Scientist: The target is a phosphohydrolase from Tepidibacillus: MIEKAVAELKQYFILDEKRVAYGLKVLQHAEEIAEQEQIQDEKMKQVIALTSLFSHIGIQEAEKKYRSTGGKYQELEGPPIAKEILERSGVEQDVIDRTLYIIGHQYTFNKIDGIDFQIIWEAKLLVNLEEKNLYHDPQHYPDMDRIFSTQAGKEKLKKLFNIN

The starting binder is a nanobody, numbered sequentially rather than by an antibody scheme: QVKLEESGGGLVQAGGSLRLSCAASGRTDSILSMGWFRQTPGKERELVAAISWSSSRTHYADSVKGRFTISRDNAKSTVYLQMNSLKPEDTAVYYCAALVRGSPDLYWGPGTQVTVSS

Folding the sequences together gives this model.
Amino acid sequence: MIEKAVAELKQYFILDEKRVAYGLKVLQHAEEIAEQEQIQDEKMKQVIALTSLFSHIGIQEAEKKYRSTGGKYQELEGPPIAKEILERSGVEQDVIDRTLYIIGHQYTFNKIDGIDFQIIWEAKLLVNLEEKNLYHDPQHYPDMDRIFSTQAGKEKLKKLFNIN
Amino acid sequence: QVKLEESGGGLVQAGGSLRLSCAASGRTDSILSMGWFRQTPGKERELVAAISWSSSRTHYADSVKGRFTISRDNAKSTVYLQMNSLKPEDTAVYYCAALVRGSPDLYWGPGTQVTVSS
Repeated sequence: MIEKAVAELKQYFILDEKRVAYGLKVLQHAEEIAEQEQIQDEKMKQVIALTSLFSHIGIQEAEKKYRSTGGKYQELEGPPIAKEILERSGVEQDVIDRTLYIIGHQYTFNKIDGIDFQIIWEAKLLVNLEEKNLYHDPQHYPDMDRIFSTQAGKEKLKKLFNIN
Repeated sequence: QVKLEESGGGLVQAGGSLRLSCAASGRTDSILSMGWFRQTPGKERELVAAISWSSSRTHYADSVKGRFTISRDNAKSTVYLQMNSLKPEDTAVYYCAALVRGSPDLYWGPGTQVTVSS
């Protein structure tokens, strides 16, 4: 499942390797958080993995259509693209529907409605903090800590900011 | 195995044009996409343009949009980069790259120098 999804991602992004790398970084954090939070439901694990990989699937279309990669445009463009790929890949419809909901609201904090979505939210924040090197300024830690609600996510945040 | 061979580089005055070609040989039936990267000394290689091998999808770096056009000829297993309105900032070694089904890494050509004089 994951290997096929990664191959589809590589094919869709046509050599834009940094977009594929983003999805893989989100996936790594999200799976680590899910494991430590003892998520055992196989469909929920599929949702977490696929949502992580496809979280930025709309970014090229957003840039093309609106000249912006802004969150609202990615929420608009991502779901139709992910839907087409996931349906032809044989993913079950309830997993598809949940994955598309999260992708379509991934920048809208008040739409977080379950542990699967919360895990994606936290994983994406960790990647953003790493890529923008924001963890060097401890003044950011308290605001970020308020956003994290999983035990595993909070522990990863402390390690990133080097807080004991 | 896929082998890539670039041609068409050279020296050109600012405002001029060049056309790069990259011919693929070997297991060309497994190519999924091809494109062009460029690199200046001391900098990381950057994507310039890419094209899907089976669809109409293309991608361009912002710095070349409207000036460069990527195209393909599947029968010849060849990708082209038409570079118009060239600027000194376009000076770089241009590398052809291919994504091949089943390969973890991109395939690369040896590169061709493009030099744009003021």

Colleague: All structures and binding outcomes here are computed predictions, not measurements.

Scientist: Is S52Y in the binder's CDR2 worth making?

Colleague: Probably not; binding is predicted to fall sharply. S52 only grazes target I14, and with tyrosine the candidate has no reliable placement. The larger ring may be hard to accommodate in this starting design.

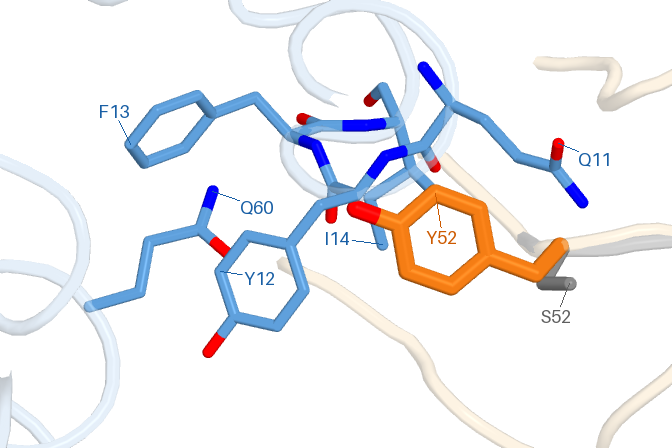
S52Y is overlaid on the earlier pose, with the old side chain gray, the new one orange and target residues, including Q11 and I14, blue. Only one of the repeated predictions is pictured each time, with dashes for its possible hydrogen bonds; a bond that most other predictions lack is treated as absent in the text.

Scientist: Which binds more tightly, R101V in CDR3 or the baseline?

Colleague: The baseline is predicted to. Neither arginine nor valine keeps a consistent hold on the target, so the contacts don't explain the loss.

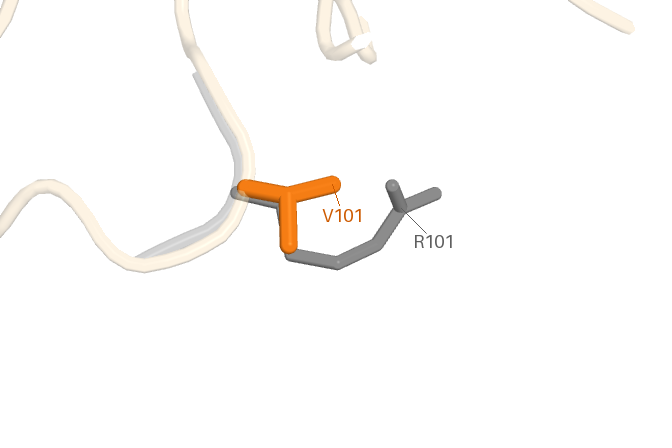
R101V is shown with no target residue near enough to draw.

Scientist: How does L99A, also in CDR3, compare?

Colleague: It is predicted to bind more weakly. L99 rests against target K10, whereas alanine only brushes target L15. Shortening the side chain probably gives up useful packing.

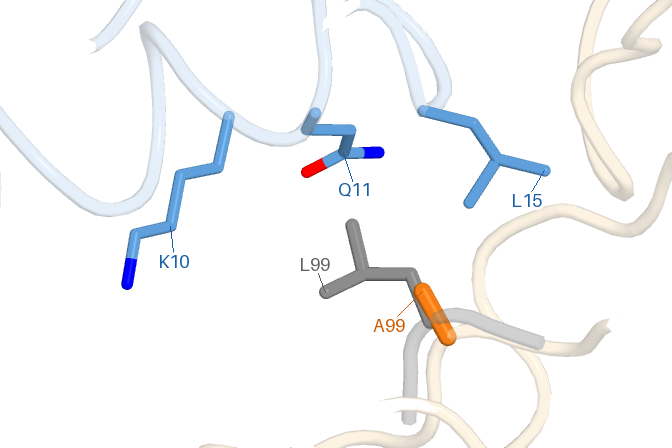
L99A is shown with target K10, Q11 and L15.

Scientist: Are S52R and S55G in CDR2, with P104R in CDR3, worth making?

Colleague: Probably not; a large loss of binding is predicted. In the baseline, S52 grazes target I14, P104 grazes target K10, and S55 has no lasting contact. The candidate cannot be placed reliably, and no single mutation can be blamed.

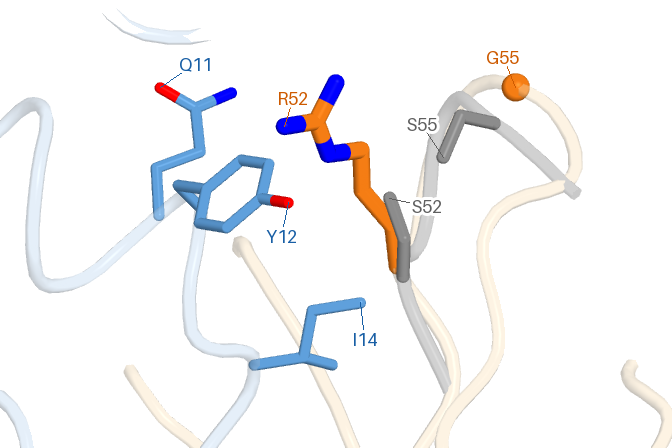
S52R and S55G are shown with target Q11, Y12 and I14.

Scientist: Compare W53Y, S55N and L99K together with the baseline. Which binds more tightly?

Colleague: The baseline, by a wide predicted margin. W53 and S55 in CDR2 have no regular target partners, while L99 lies against target K10. A lysine there might repel K10, but with three mutations and no dependable bound structure, that is only an inference.

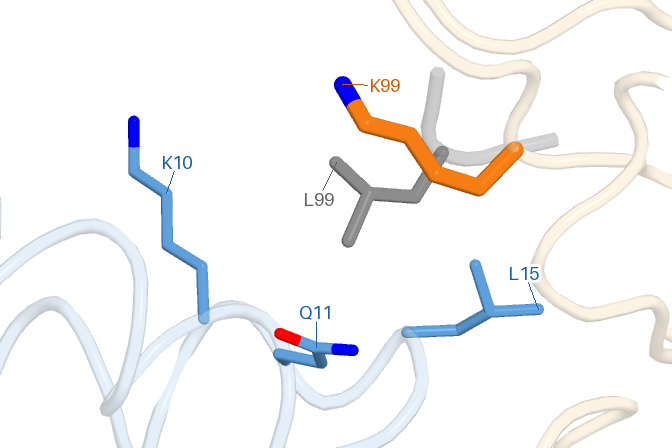
L99K is shown with target K10, Q11 and L15.

Scientist: How does a candidate combining S52Y, L99F and V100A bind?

Colleague: More tightly, by prediction, so it becomes the baseline. Y52 hydrogen-bonds to the backbone of target Q11 and leans on Q11 and I14. Where leucine met only target K10, F99 also reaches L15, D16, E17 and V20. The backbone of A100 hydrogen-bonds to target K10, whereas V100 had no stable contact.

The binder also shifts. Its L32 now meets target A7 and K10, and its S103 backbone bonds to K10, while L47 loses target D16 and R57 loses target Y12. Since S52Y alone fares badly, its effect seems to depend on the accompanying mutations.

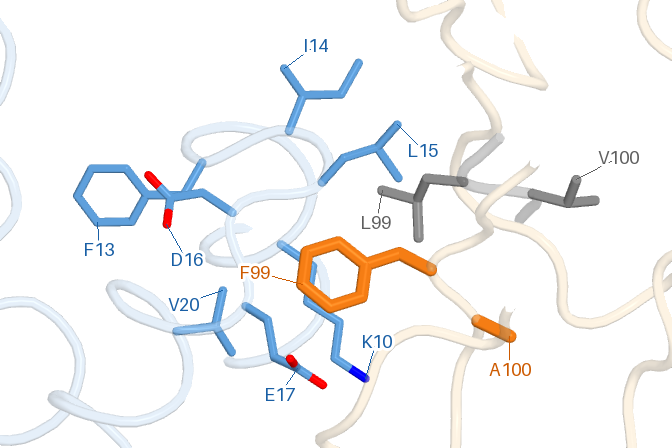
L99F and V100A are shown with target residues including K10, L15, E17 and V20.

Scientist: Is S33Y in CDR1 worth adding?

Colleague: Probably not; predicted binding drops steeply. S33 sits against target I14, and the tyrosine candidate finds no convincing placement. There may be too little room for a ring.

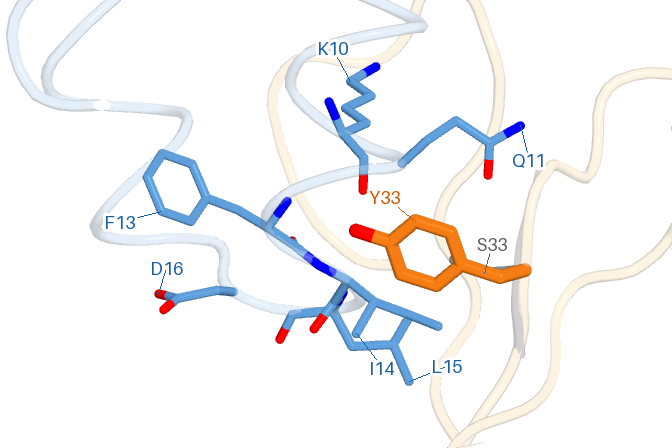
S33Y is overlaid on the earlier pose near target K10, Q11 and I14.

Scientist: Which binds more tightly, the reversion F99L or the baseline?

Colleague: The baseline is predicted to, by far. Phenylalanine spans target K10, L15, D16, E17 and V20, and with leucine the binding arrangement becomes uncertain. This isolates F99 as important alongside Y52 and A100, probably because its broad ring covers a surface that leucine cannot.

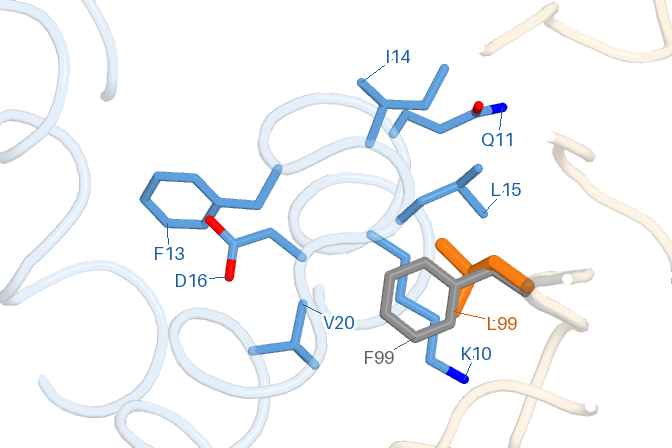
F99L is overlaid on the earlier pose near target K10, L15 and V20.

Scientist: Describe how S103Q with D105G, both in CDR3, compares.

Colleague: Tighter binding is predicted, and both join the baseline. Q103 keeps the backbone hydrogen bond that serine made to target K10. D105 holds a negative charge near the target's negative E17, whereas glycine just brushes that residue. Relief of repulsion is a plausible cause, though neither mutation is seen alone.

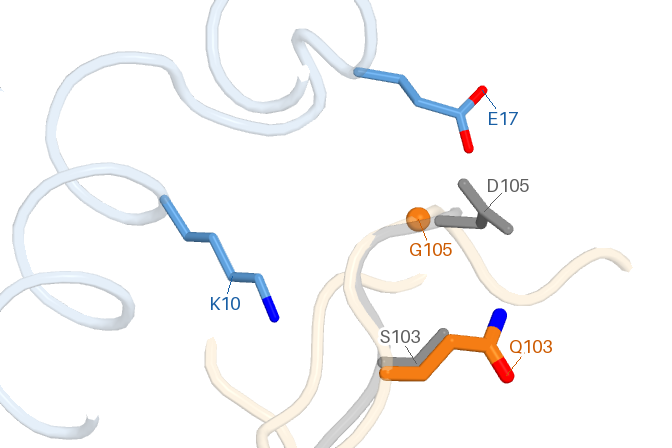
S103Q and D105G are shown with target K10 and E17.

Scientist: What about M34V in CDR1 with Y52R and P104R? Worth it?

Colleague: Probably not; binding is expected to weaken. R52 keeps tyrosine's backbone bond and packing with target Q11 but loses I14. F99, which touches target I14 in the current baseline, loses it too. V34 skims target L15 as methionine did, and R104 settles against target L24, where proline only skimmed K10, V20 and L24. Poorer coverage of I14 may be the cost, but the mutations can't be separated.

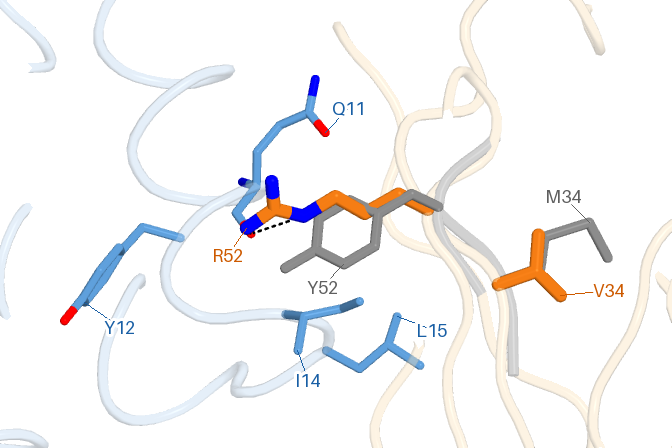
Y52R and M34V are shown with target Q11, Y12, I14 and L15.

Scientist: Between A100Y and the baseline, which binds more tightly?

Colleague: The baseline, according to the prediction. Tyrosine preserves the backbone hydrogen bond to target K10, but its ring adds no contact, and binder F99 loses target I14. The bulk may disturb how the neighbouring phenylalanine sits.

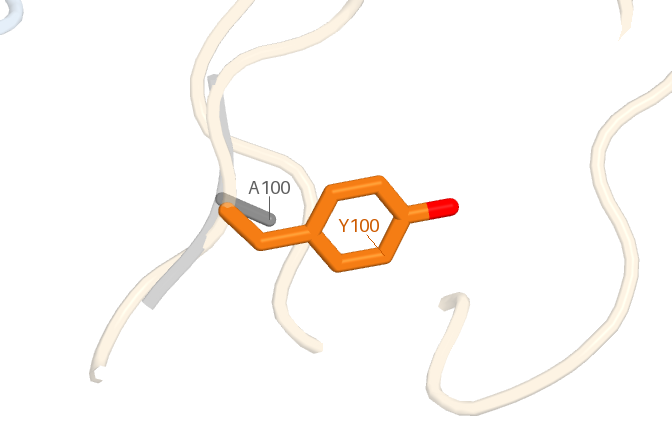
A100Y is shown with no target residue within drawing range.

Scientist: How does S33N bind compared with the baseline?

Colleague: It is predicted to bind more tightly and is carried forward. Asparagine retains serine's contact with target I14 and adds hydrogen bonds to target Q11 and the K10 backbone. Binder L32 also gains contact with Q11. A compact amide seems to reach these polar partners without tyrosine's bulk.

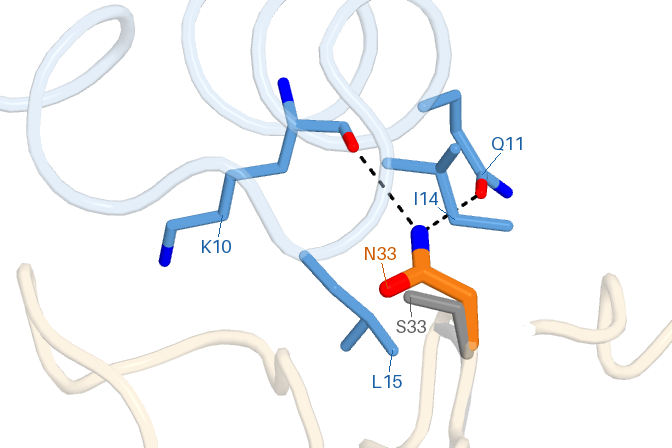
S33N is shown with target K10, Q11, I14 and L15.

Scientist: With N33 in place, is F99L worthwhile?

Colleague: Probably not; a large fall in binding is again predicted. F99 lies against target K10, I14, L15, D16, E17 and V20, while the leucine candidate has no trustworthy placement. The bonds from N33 apparently cannot make up for the ring.

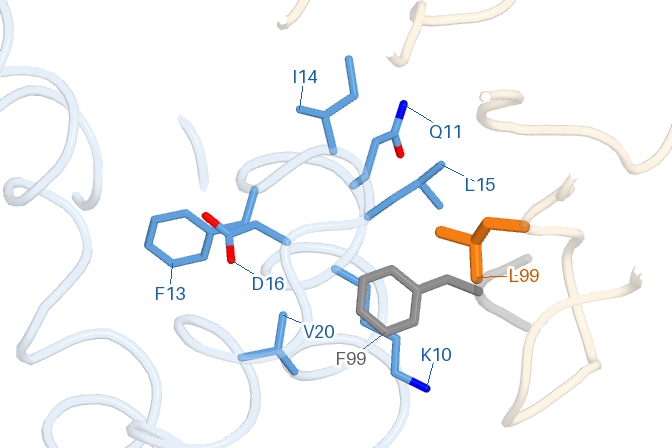
F99L is shown with target residues including K10, I14, L15 and V20.

Scientist: Compare F99K with the baseline. Which holds the target more tightly?

Colleague: The prediction strongly favors the baseline. With lysine, no well-defined complex emerges. A flexible, charged chain is probably a poor substitute for a ring lying against target I14, L15 and V20, even with the acidic D16 and E17 nearby.

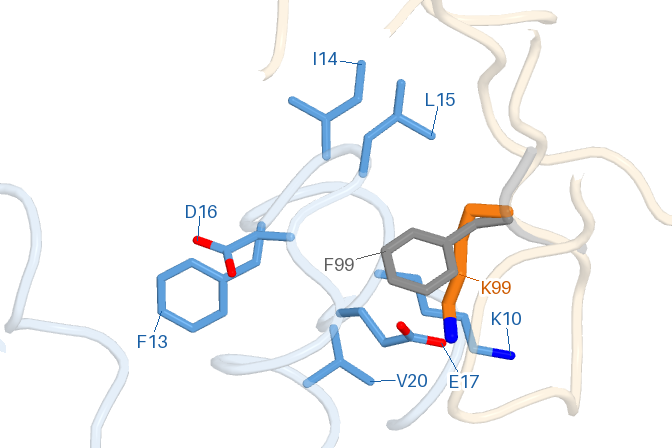
F99K is overlaid on the earlier pose near target K10, L15, D16 and E17.

Scientist: How does A98M in CDR3 compare?

Colleague: It is predicted to bind about as well as the baseline, which stays unchanged. Alanine and methionine both just graze target L15, so the extra length appears to add nothing.

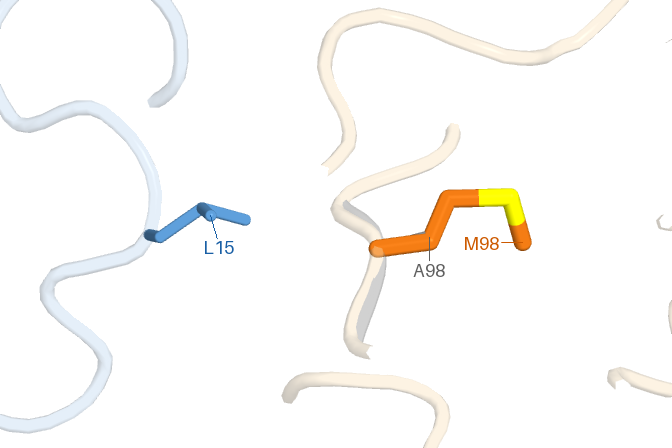
A98M is shown with target L15.

Scientist: Which design is best overall?

Colleague: The one carrying S33N, S52Y, L99F, V100A, S103Q and D105G. Its interface is modelled with confidence, and it is predicted to bind far better than the start: QVKLEESGGGLVQAGGSLRLSCAASGRTDSILNMGWFRQTPGKERELVAAIYWSSSRTHYADSVKGRFTISRDNAKSTVYLQMNSLKPEDTAVYYCAAFARGQPGLYWGPGTQVTVSS

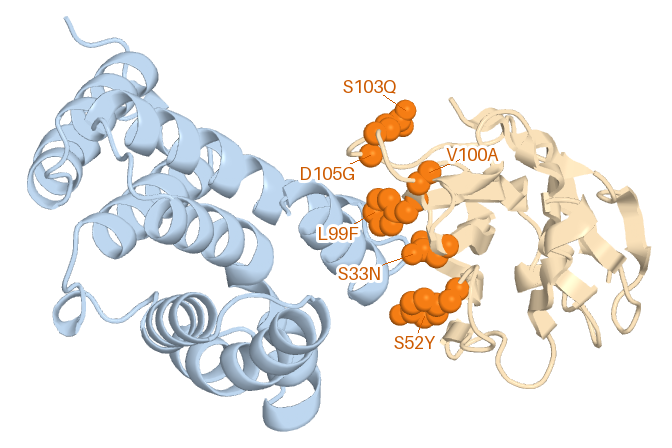
The whole final complex is shown with the target pale blue, the binder pale orange and side chains that differ from the start as orange spheres.

Scientist: So what does this target want from a binder?

Colleague: The predictions favor covering the target's hydrophobic loop residues I14 and L15 while hydrogen-bonding to its helical K10 and Q11. On the binder, phenylalanine at 99 is central, supported by F37, L47, A50 and L106 around target L15, H59 at I14, and L32 against the helix. A compact amide suits position 33, and tyrosine suits 52 when F99 and A100 accompany it. Positions 100 and 103 bond to target K10 through their backbones, with alanine preferred over tyrosine at 100.

The predictions argue against a smaller or positively charged residue at 99 and a bulky ring at 33 or 100. More tentatively, because those mutations come in groups, they disfavor arginine at 52 and a negative charge at 105 beside target E17.